Sixteen changes of plan for an antibody against a RelE/ParE toxin

The target is a type II toxin-antitoxin system RelE/ParE family toxin from Rhizobium rosettiformans.

Target sequence: MTRPLIIHPDAAGELNDLYDYIAEHSGPDRAWGYVSAIKSFLVDLCAYPERGSLRSSAVDGLRIIGFRRRLSIAFVARDGDVLVLGFFYAGRSIDAALLAQRVNLTEGR

Starting antibody Fv, numbered sequentially along each chain: VH: EVQLQESGPSLVKPSQTLSLTCSVTGDTSDTDNFNWIRKFPGNKLEYMGYIGMPGLTKYNPSLESRISITRDTSKNQYYLQLNSVTTEDTATYFCARDTLDTAFDYWGQGTTLTVSS VL: QAVVTQESALTTSPGETVTLTCRSSTGISISDHEVNWVQEKPDHLFTGLIGGTTNRLPGVPARFSGSLIGDKAALTITGAQTEDEAIYFCALTVDSLDVFGGGTKLTVL

Predicted complex (target, then binder):
């Protein structure tokens, strides 16, 4: 049984921003294709959530996995789900403090 | 079609700063990345870093204290700066392009740099 | 720090099928990352062949294919030709940066 995928609302916003960026610069068909591929990748990730690199940070169990060279996806694998905490595009630095704030969403903070 | 061409000095002295230019012509997109790679004597390649839109960069950690990649979008040129060079920086330097769908699809011809006193 | 390993040299004949391999010698699983293949012909003539582990770049002959075989990435040339004599590099993408292998010199007799 594959764990459900949970995307933090602010991470979902980052994915929407990425769509808008690609749509503006490369057209909406290319943007849809790219974002759809990200979503398919995330579904596959839920079957094998031990992928990516564990990071020593303020977020216990934080993993980073790359997608098509330009995108870093921050997530944690929990007992009941896989929580996506952020999308970091095109050299944007991974912000551990931001991710720590996000990880508390489903725990009531 | 896209063409890339590296240019710069062929000789620099130790401790100086290397500055190279990648000139790009052809049908490029704002979502393309431009990479710098070098080939050492002995055929080893080292990935140095990239610059993408809107000008964000990422560098090989081994070079991070010395490297800077910049661009001039009006000239479609991309620049490599490497500070405090030593003889170990002697190499042929290449620029190469990524798209959303491809990696390293077009390369320049390379420019050979010797670091020697 | 990732180390990427390739065969140093392979010899084949025109019409034969040859497979070049690419593996990481660290705790980085090659299946969790994208592998890119490039060809170097004499006088520093580099061209891209394969991106995203399996995706043949536009204009690359159909005899070239990329795949995963166990814990390795593979470049297969089905029906090698004399012009395929070259050095072939794989590059493993980790955290949006590439690590190149040492290159495989392919001789086509």
């Amino acid at each position: 049984m594959t764990r459900p995928l949970i995307i933090h609302p602010d991470a979902a916003g980052e994915l929407n921003d990425l769509y808008d960026y690609i749509a503006e610069h490369s057209g909406p068909d290319r943007a849809w294709g790219y974002v759809s591929a990200i979503k398919s990748f995330l579904v596959d990730l839920c079957a094998y959530p031990e992928r990516g690199s564990l990071r020593s940070s303020a977020v216990d169990g934080l993993r980073i996995i790359g997608f098509r060279r330009r995108l870093s996806i921050a997530f944690v694998a929990r007992d009941g789900d896989v929580l996506v905490l952020g999308f970091f595009y095109a050299g944007r630095s991974i912000d551990a403090a931001l991710l720590a704030q996000r990880v508390n969403l489903t725990e009531g903070r | 079609e896209v063409q890339l061409q590296e240019s710069g000095p062929s000789l620099v002295k130790p401790s100086q700063t290397l500055s190279l230019t990648c000139s790009v012509t052809g049908d490029t997109s704002d979502t393309d990345n431009f990479n710098w790679i070098r080939k050492f004597p002995g055929n080893k390649l080292e990935y140095m870093g990239y610059i993408g839109m809107p000008g964000l960069t990422k560098y090989n950690p081994s070079l991070e204290s010395r490297i800077s990649i910049t661009r001039d979008t009006s000239k479609n040129q991309y620049y490599l700066q490497l500070n405090s060079v030593t003889t170990e920086d002697t190499a042929t330097y290449f620029c190469a392009r990524d798209t959303l769908d491809t990696a390293f699809d077009y390369w320049g011809q390379g420019t050979t740099l010797t670091v020697s006193s | 720090q990732a180390v990427v390993t390739q065969e140093s040299a392979l010899t084949t004949s025109p019409g034969e099928t040859v497979t070049l391999t690419c593996r990481s010698s660290t705790g980085i699983s090659i299946s969790d990352h994208e592998v890119n293949w490039v060809q170097e012909k004499p006088d520093h003539l580099f061209t891209g062949l394969i991106g995203g582990t399996t995706n043949r770049l536009p204009g690359v002959p159909a005899r070239f294919s990329g795949s995963l075989i166990g814990d390795k990435a593979a470049l297969t040339i089905t029906g090698a030709q004399t012009e395929d004599e070259a050095i072939y590099f794989c590059a493993l993408t980790v955290d949006s940066l590439d690590v190149f292998g040492g290159g495989t010199k392919l001789t086509v007799l």

All structures and outcomes here are model predictions, not experimental results.

The first round changed H:tyrosine 50 to isoleucine and H:leucine 56 to tyrosine, and binding was expected to increase over the starting design. (H: and L: mark the antibody's heavy and light chains; unprefixed residues are the target's.) In CDR-H2, H:Tyr50 had rested on Ala90 and hydrogen bonded to the Gly91 backbone, whereas isoleucine lay against Arg70. Position H:56 moved from Ala90 to Gly91 and Arg92, and H:Asn33 picked up Tyr89. The loop may have seated better, though neither change was tested alone. This became the working design.

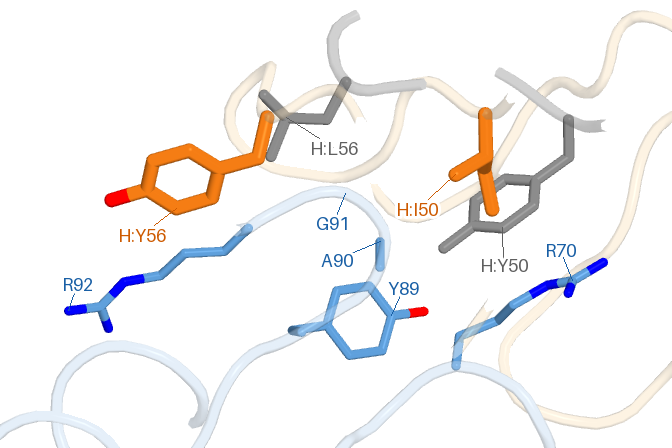
H:tyrosine 50 to isoleucine and H:leucine 56 to tyrosine near Arg70, Ala90, Gly91 and Arg92, with old side chains gray, new ones orange and target residues blue. In every panel, a dashed line is a polar contact in that particular model; the text counts only contacts that most of the models share.

With H:threonine 31 to isoleucine and L:aspartate 95 to lysine, predicted affinity fell sharply. In CDR-H1, isoleucine could not keep the threonine's hydrogen bond to Ser26. In CDR-L3, a salt bridge to Arg55 gave way to two positive charges side by side. Either could have hurt, and the pair was dropped.

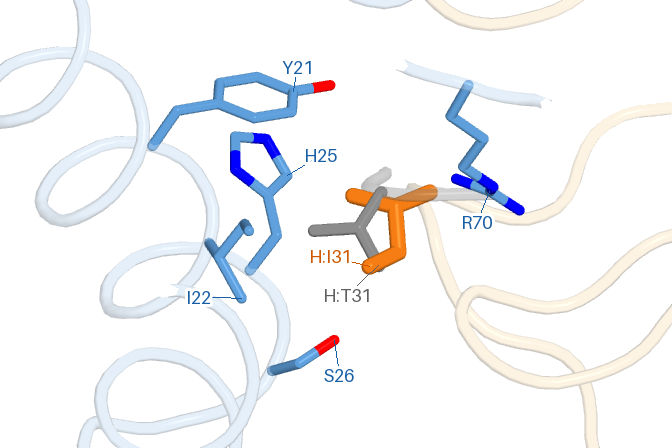
H:threonine 31 to isoleucine, with Tyr21, Ile22, His25 and Ser26.

Next came H:asparagine 35 to glutamine with L:serine 96 to leucine, which appeared to impair modeled binding. The longer amide at H:35 bonded to Arg69 instead of Arg70. Leucine touched Arg69, Arg70 and Leu71 but lost the hydrogen bonds that L:Ser96 had made with Arg70. Weaker anchoring of that arginine was a plausible cause, and neither change was kept.

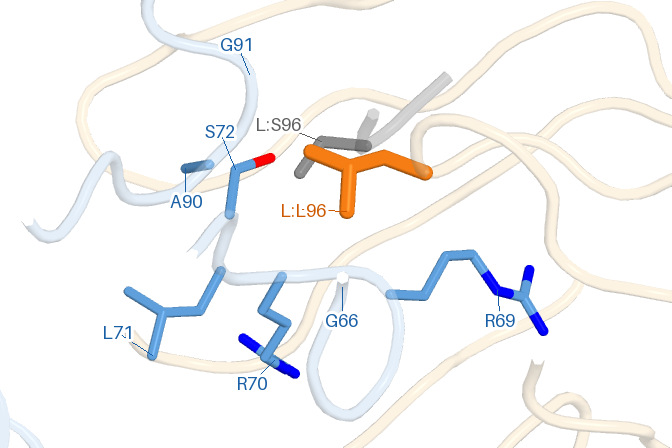
L:serine 96 to leucine, with Arg69, Arg70, Leu71 and Ala90.

The predicted effect of L:serine 31 to alanine was neutral. This CDR-L1 position made no lasting contact with the target in either form, so the hydroxyl probably had little to contribute. Serine stayed.

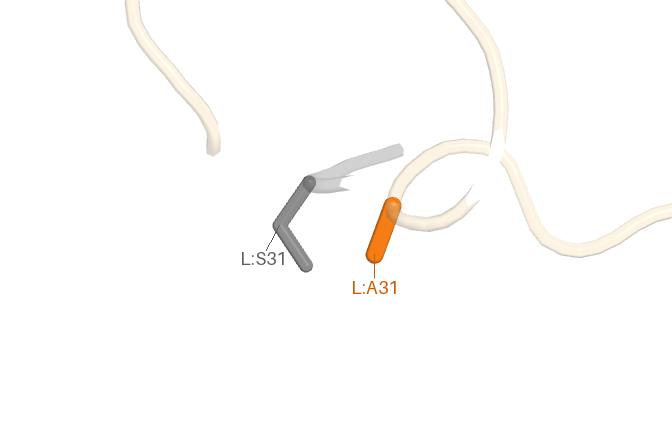
L:serine 31 to alanine, with no target residue near enough to draw.

Once H:isoleucine 50 to glutamine and H:threonine 102 to glutamine went in, binding was expected to decrease. The isoleucine's nonpolar contact with Arg70 was replaced by a glancing one with Arg69, and in CDR-H3, H:102 lost its backbone hydrogen bond to Arg69. Neither flexible amide found a useful partner, and the working design stood.

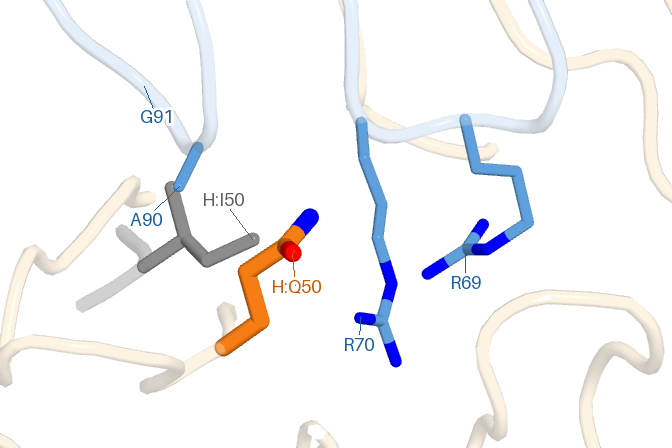
H:isoleucine 50 to glutamine, with Arg69, Arg70, Ala90 and Gly91.

Under L:serine 96 to arginine, predicted affinity went up. Serine had reached only Arg70 and Ala90. Arginine kept the backbone bond to Arg70, extended along Leu71, Ser72 and Phe88, and hydrogen bonded to Ser72 and the backbones of Phe88, Ala90 and Arg92. Neighboring L:Asp95 also gained a bond to Ser72. A positive residue seems an odd fit for an arginine-rich surface, but backbone carbonyls are good acceptors for a guanidinium group, and this side chain was apparently long enough to reach them. It was carried forward.

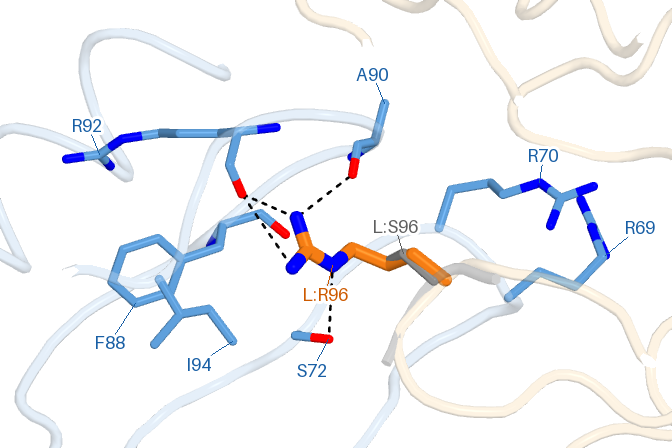
L:serine 96 to arginine, with Arg70, Ser72, Phe88, Ala90 and Arg92.

The following round modeled H:aspartate 30 to leucine and H:tyrosine 56 to leucine, which appeared to enhance binding. Both positions kept their partners, Tyr21 and His25 for H:30, and Gly91 and Arg92 for H:56. Elsewhere, H:Asp101 gained a salt bridge to Arg68. Leucine may suit the rings on that helix better than a carboxylate, which is costly to strip of water, but the credit could not be divided. Both changes joined the working design, returning H:56 to its original residue.

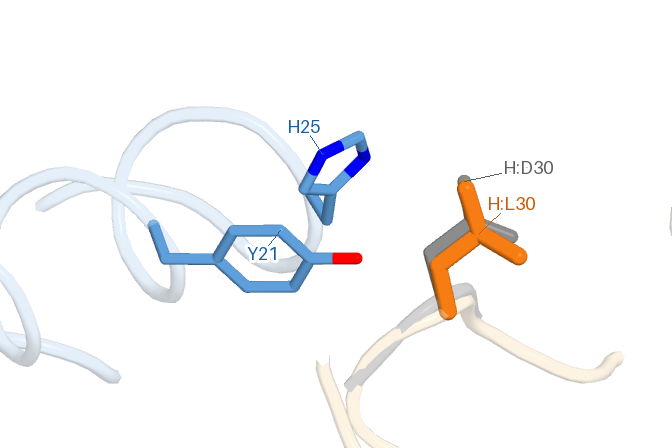
H:aspartate 30 to leucine, with Tyr21 and His25.

The computed effect of H:glycine 52 to tryptophan was a large reduction in binding. Glycine had only grazed Ala90, while tryptophan pressed against Ala90 and Gly91. However, H:Thr31 lost Tyr21 and Ile22, and H:Ser29 lost its bond to the His25 backbone. The big ring probably pushed CDR-H1 out of place, so glycine was retained.

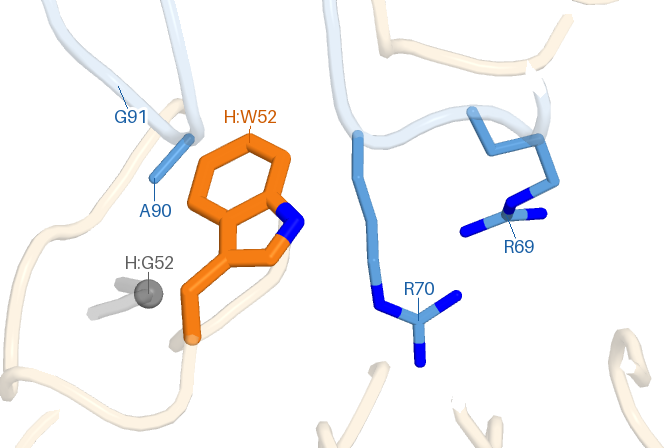
H:glycine 52 to tryptophan, with Arg69, Arg70, Ala90 and Gly91.

With H:aspartate 101 to glutamate and L:aspartate 95 to leucine, binding was expected to stay about level. Glutamate kept the salt bridge to Arg30 but not the one to Arg68. Leucine traded polar bonds with Arg55 and Ser72 for nonpolar contact with Arg55 and Ile64, which may have made up the loss. A negative charge at L:95 thus looked dispensable, at least in this pairing. Neither change was adopted.

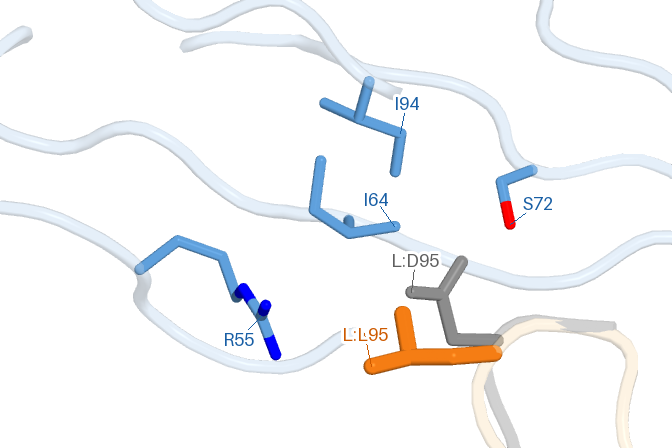
L:aspartate 95 to leucine, with Arg55, Ile64 and Ser72.

Under L:arginine 96 to aspartate, predicted affinity dropped steeply. Aspartate held on to Arg70 but lost everything else the arginine had reached, from Leu71 and Ser72 to Phe88, Ala90, Arg92 and Ile94. A short acid cannot span that distance or donate hydrogen bonds to carbonyls, which likely mattered more than the target's positive charge. Arginine stayed.

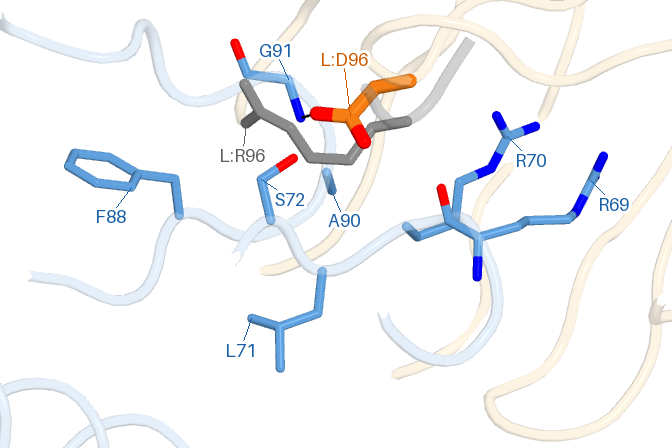
L:arginine 96 to aspartate, with Arg70, Leu71, Ser72, Phe88 and Ala90.

Modeling H:glycine 52 to proline together with L:arginine 96 to proline suggested badly impaired binding. H:Pro52 only brushed Ala90, as glycine had, but L:Pro96 gave up the whole arginine network for a faint touch on Arg69, and the antibody shifted on the target. Losing the arginine could have been enough, although proline may also have strained either loop. Both were discarded.

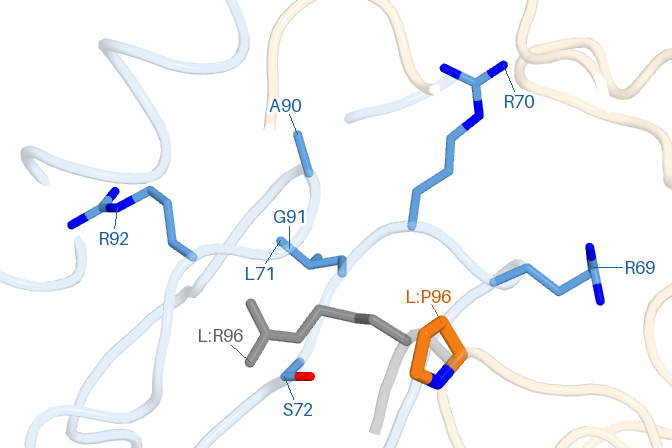
L:arginine 96 to proline, with Arg69, Arg70, Ser72, Ala90 and Arg92.

For L:threonine 93 to tyrosine, the predicted effect was a large reduction. Both residues lay against Arg69, so the local contact did not explain it. Farther away, H:Thr31 again lost Tyr21 and Ile22, hinting that extra bulk in CDR-L3 disturbed the overall fit. Threonine was kept.

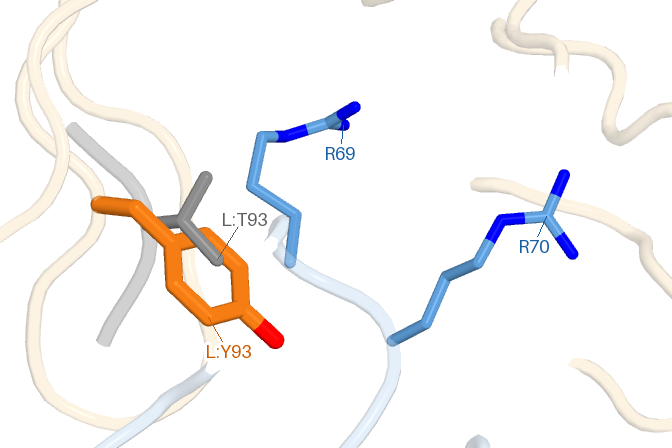
L:threonine 93 to tyrosine, with Arg69 and Arg70.

Once H:leucine 100 to valine was considered, binding was expected to remain much the same. The smaller CDR-H3 side chain still touched Tyr34 and Tyr89 and exchanged Ile22 for Arg30. This patch seemed to accept either branched hydrophobic residue, and leucine remained.

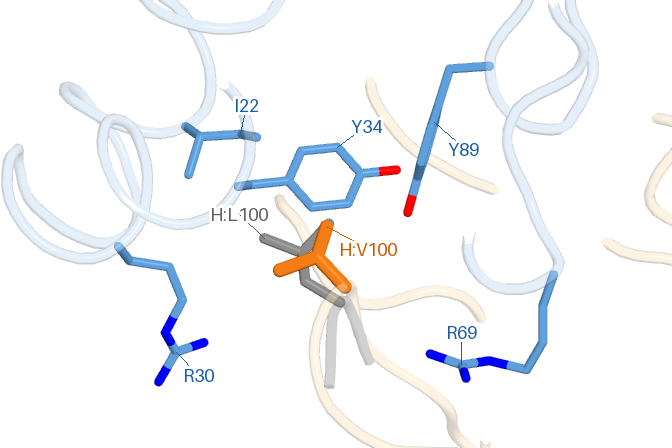
H:leucine 100 to valine, with Ile22, Arg30, Tyr34 and Tyr89.

Under H:leucine 30 to tyrosine and L:aspartate 98 to leucine, predicted affinity went far down. Tyrosine kept His25 but lost Tyr21. At L:98, a salt bridge to Arg70 became a nonpolar contact with Arg69. Losing a charged partner for Arg70 was a plausible cause, as was a poor fit of the larger ring, and the pair was not kept.

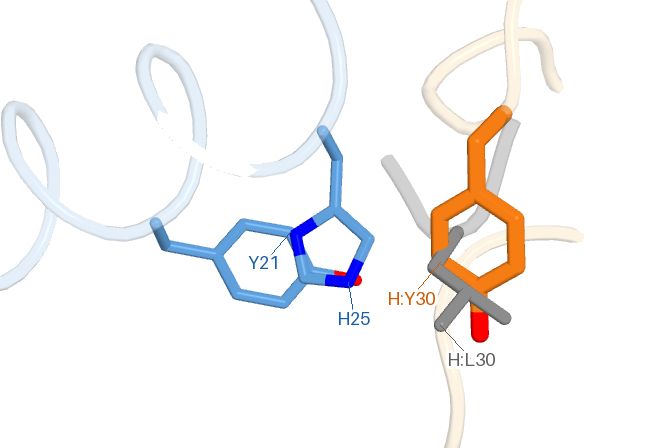
H:leucine 30 to tyrosine, with Tyr21 and His25.

Modeled on its own, H:asparagine 35 to aspartate appeared to leave binding essentially unaffected. The hydrogen bond to Arg70 became a salt bridge, but H:Asp98 and L:Asp98 already paired with that arginine, so another acid may have had little to add. Asparagine stayed.

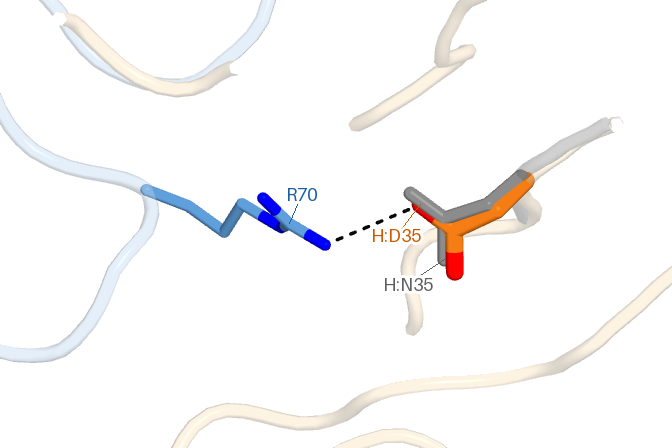
H:asparagine 35 to aspartate, with Arg70.

The effect of H:threonine 31 to arginine with L:aspartate 32 to leucine was a large predicted loss of binding. H:Arg31 still bonded to Ser26, but it lost Ile22 and brought a positive charge close to Arg30. In CDR-L1, leucine still touched Arg51 but gave up the salt bridge to it and the hydrogen bond to the Gly52 backbone. Both changes looked electrostatically unfavorable, and neither was carried forward.

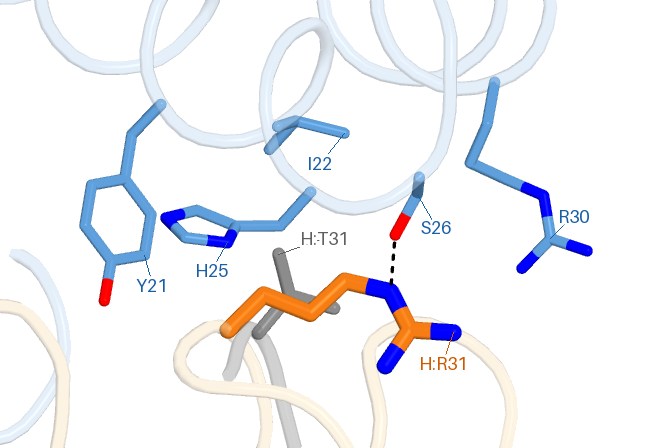
H:threonine 31 to arginine, with Tyr21, Ile22, Ser26 and Arg30.

The best design overall was therefore the one from round seven. It differed from the start by H:aspartate 30 to leucine, H:tyrosine 50 to isoleucine and L:serine 96 to arginine, and it was predicted to bind far better, with a confidently modeled interface.

Final sequence: VH: EVQLQESGPSLVKPSQTLSLTCSVTGDTSLTDNFNWIRKFPGNKLEYMGIIGMPGLTKYNPSLESRISITRDTSKNQYYLQLNSVTTEDTATYFCARDTLDTAFDYWGQGTTLTVSS VL: QAVVTQESALTTSPGETVTLTCRSSTGISISDHEVNWVQEKPDHLFTGLIGGTTNRLPGVPARFSGSLIGDKAALTITGAQTEDEAIYFCALTVDRLDVFGGGTKLTVL

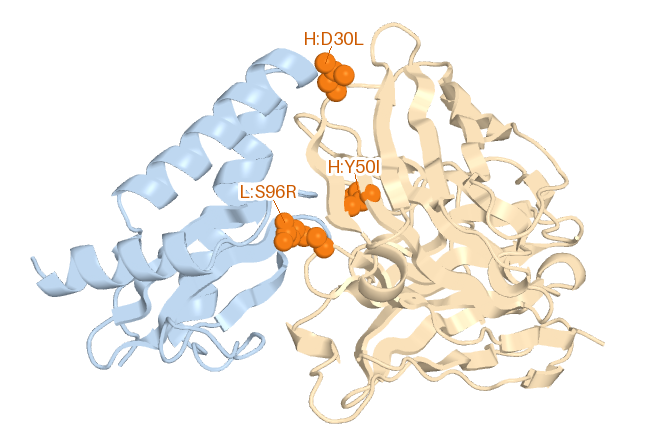
The whole final complex, with the target pale blue, the binder pale orange and side chains that differ from the start as orange spheres.

For this target, the predictions favor acidic and polar partners around the central Arg69 and Arg70, supplied by H:Asp98, L:Asp98, L:Glu34 and H:Asn35 and by the CDR-H3 backbone, with H:Ile50 lying against Arg70. Further acids meet the outer arginines: L:Asp32 for Arg51, H:Asp101 for Arg30 and Arg68, and the more replaceable L:Asp95 for Arg55. The best-supported single preference is the exception to that charge pattern, a long hydrogen bond donor, arginine, at L:96, reaching Ser72 and the backbone from Phe88 to Arg92. Along the helical face and Tyr89, the models favor medium-sized nonpolar residues such as H:Leu30, H:Met53 and leucine or valine at H:100, with a small polar threonine at H:31 bonding to Ser26.

The predictions argue against bulky rings at H:52 and L:93 and against shortening L:96. On the evidence of paired changes only, they also discourage positive charges beside Arg30 or Arg55 and removing the acids that face Arg51 and Arg70. Above all, they favor keeping CDR-H1 seated on the helix from Tyr21 to Ser26, since most variants with weaker predicted binding lost contacts there, even when the change lay elsewhere.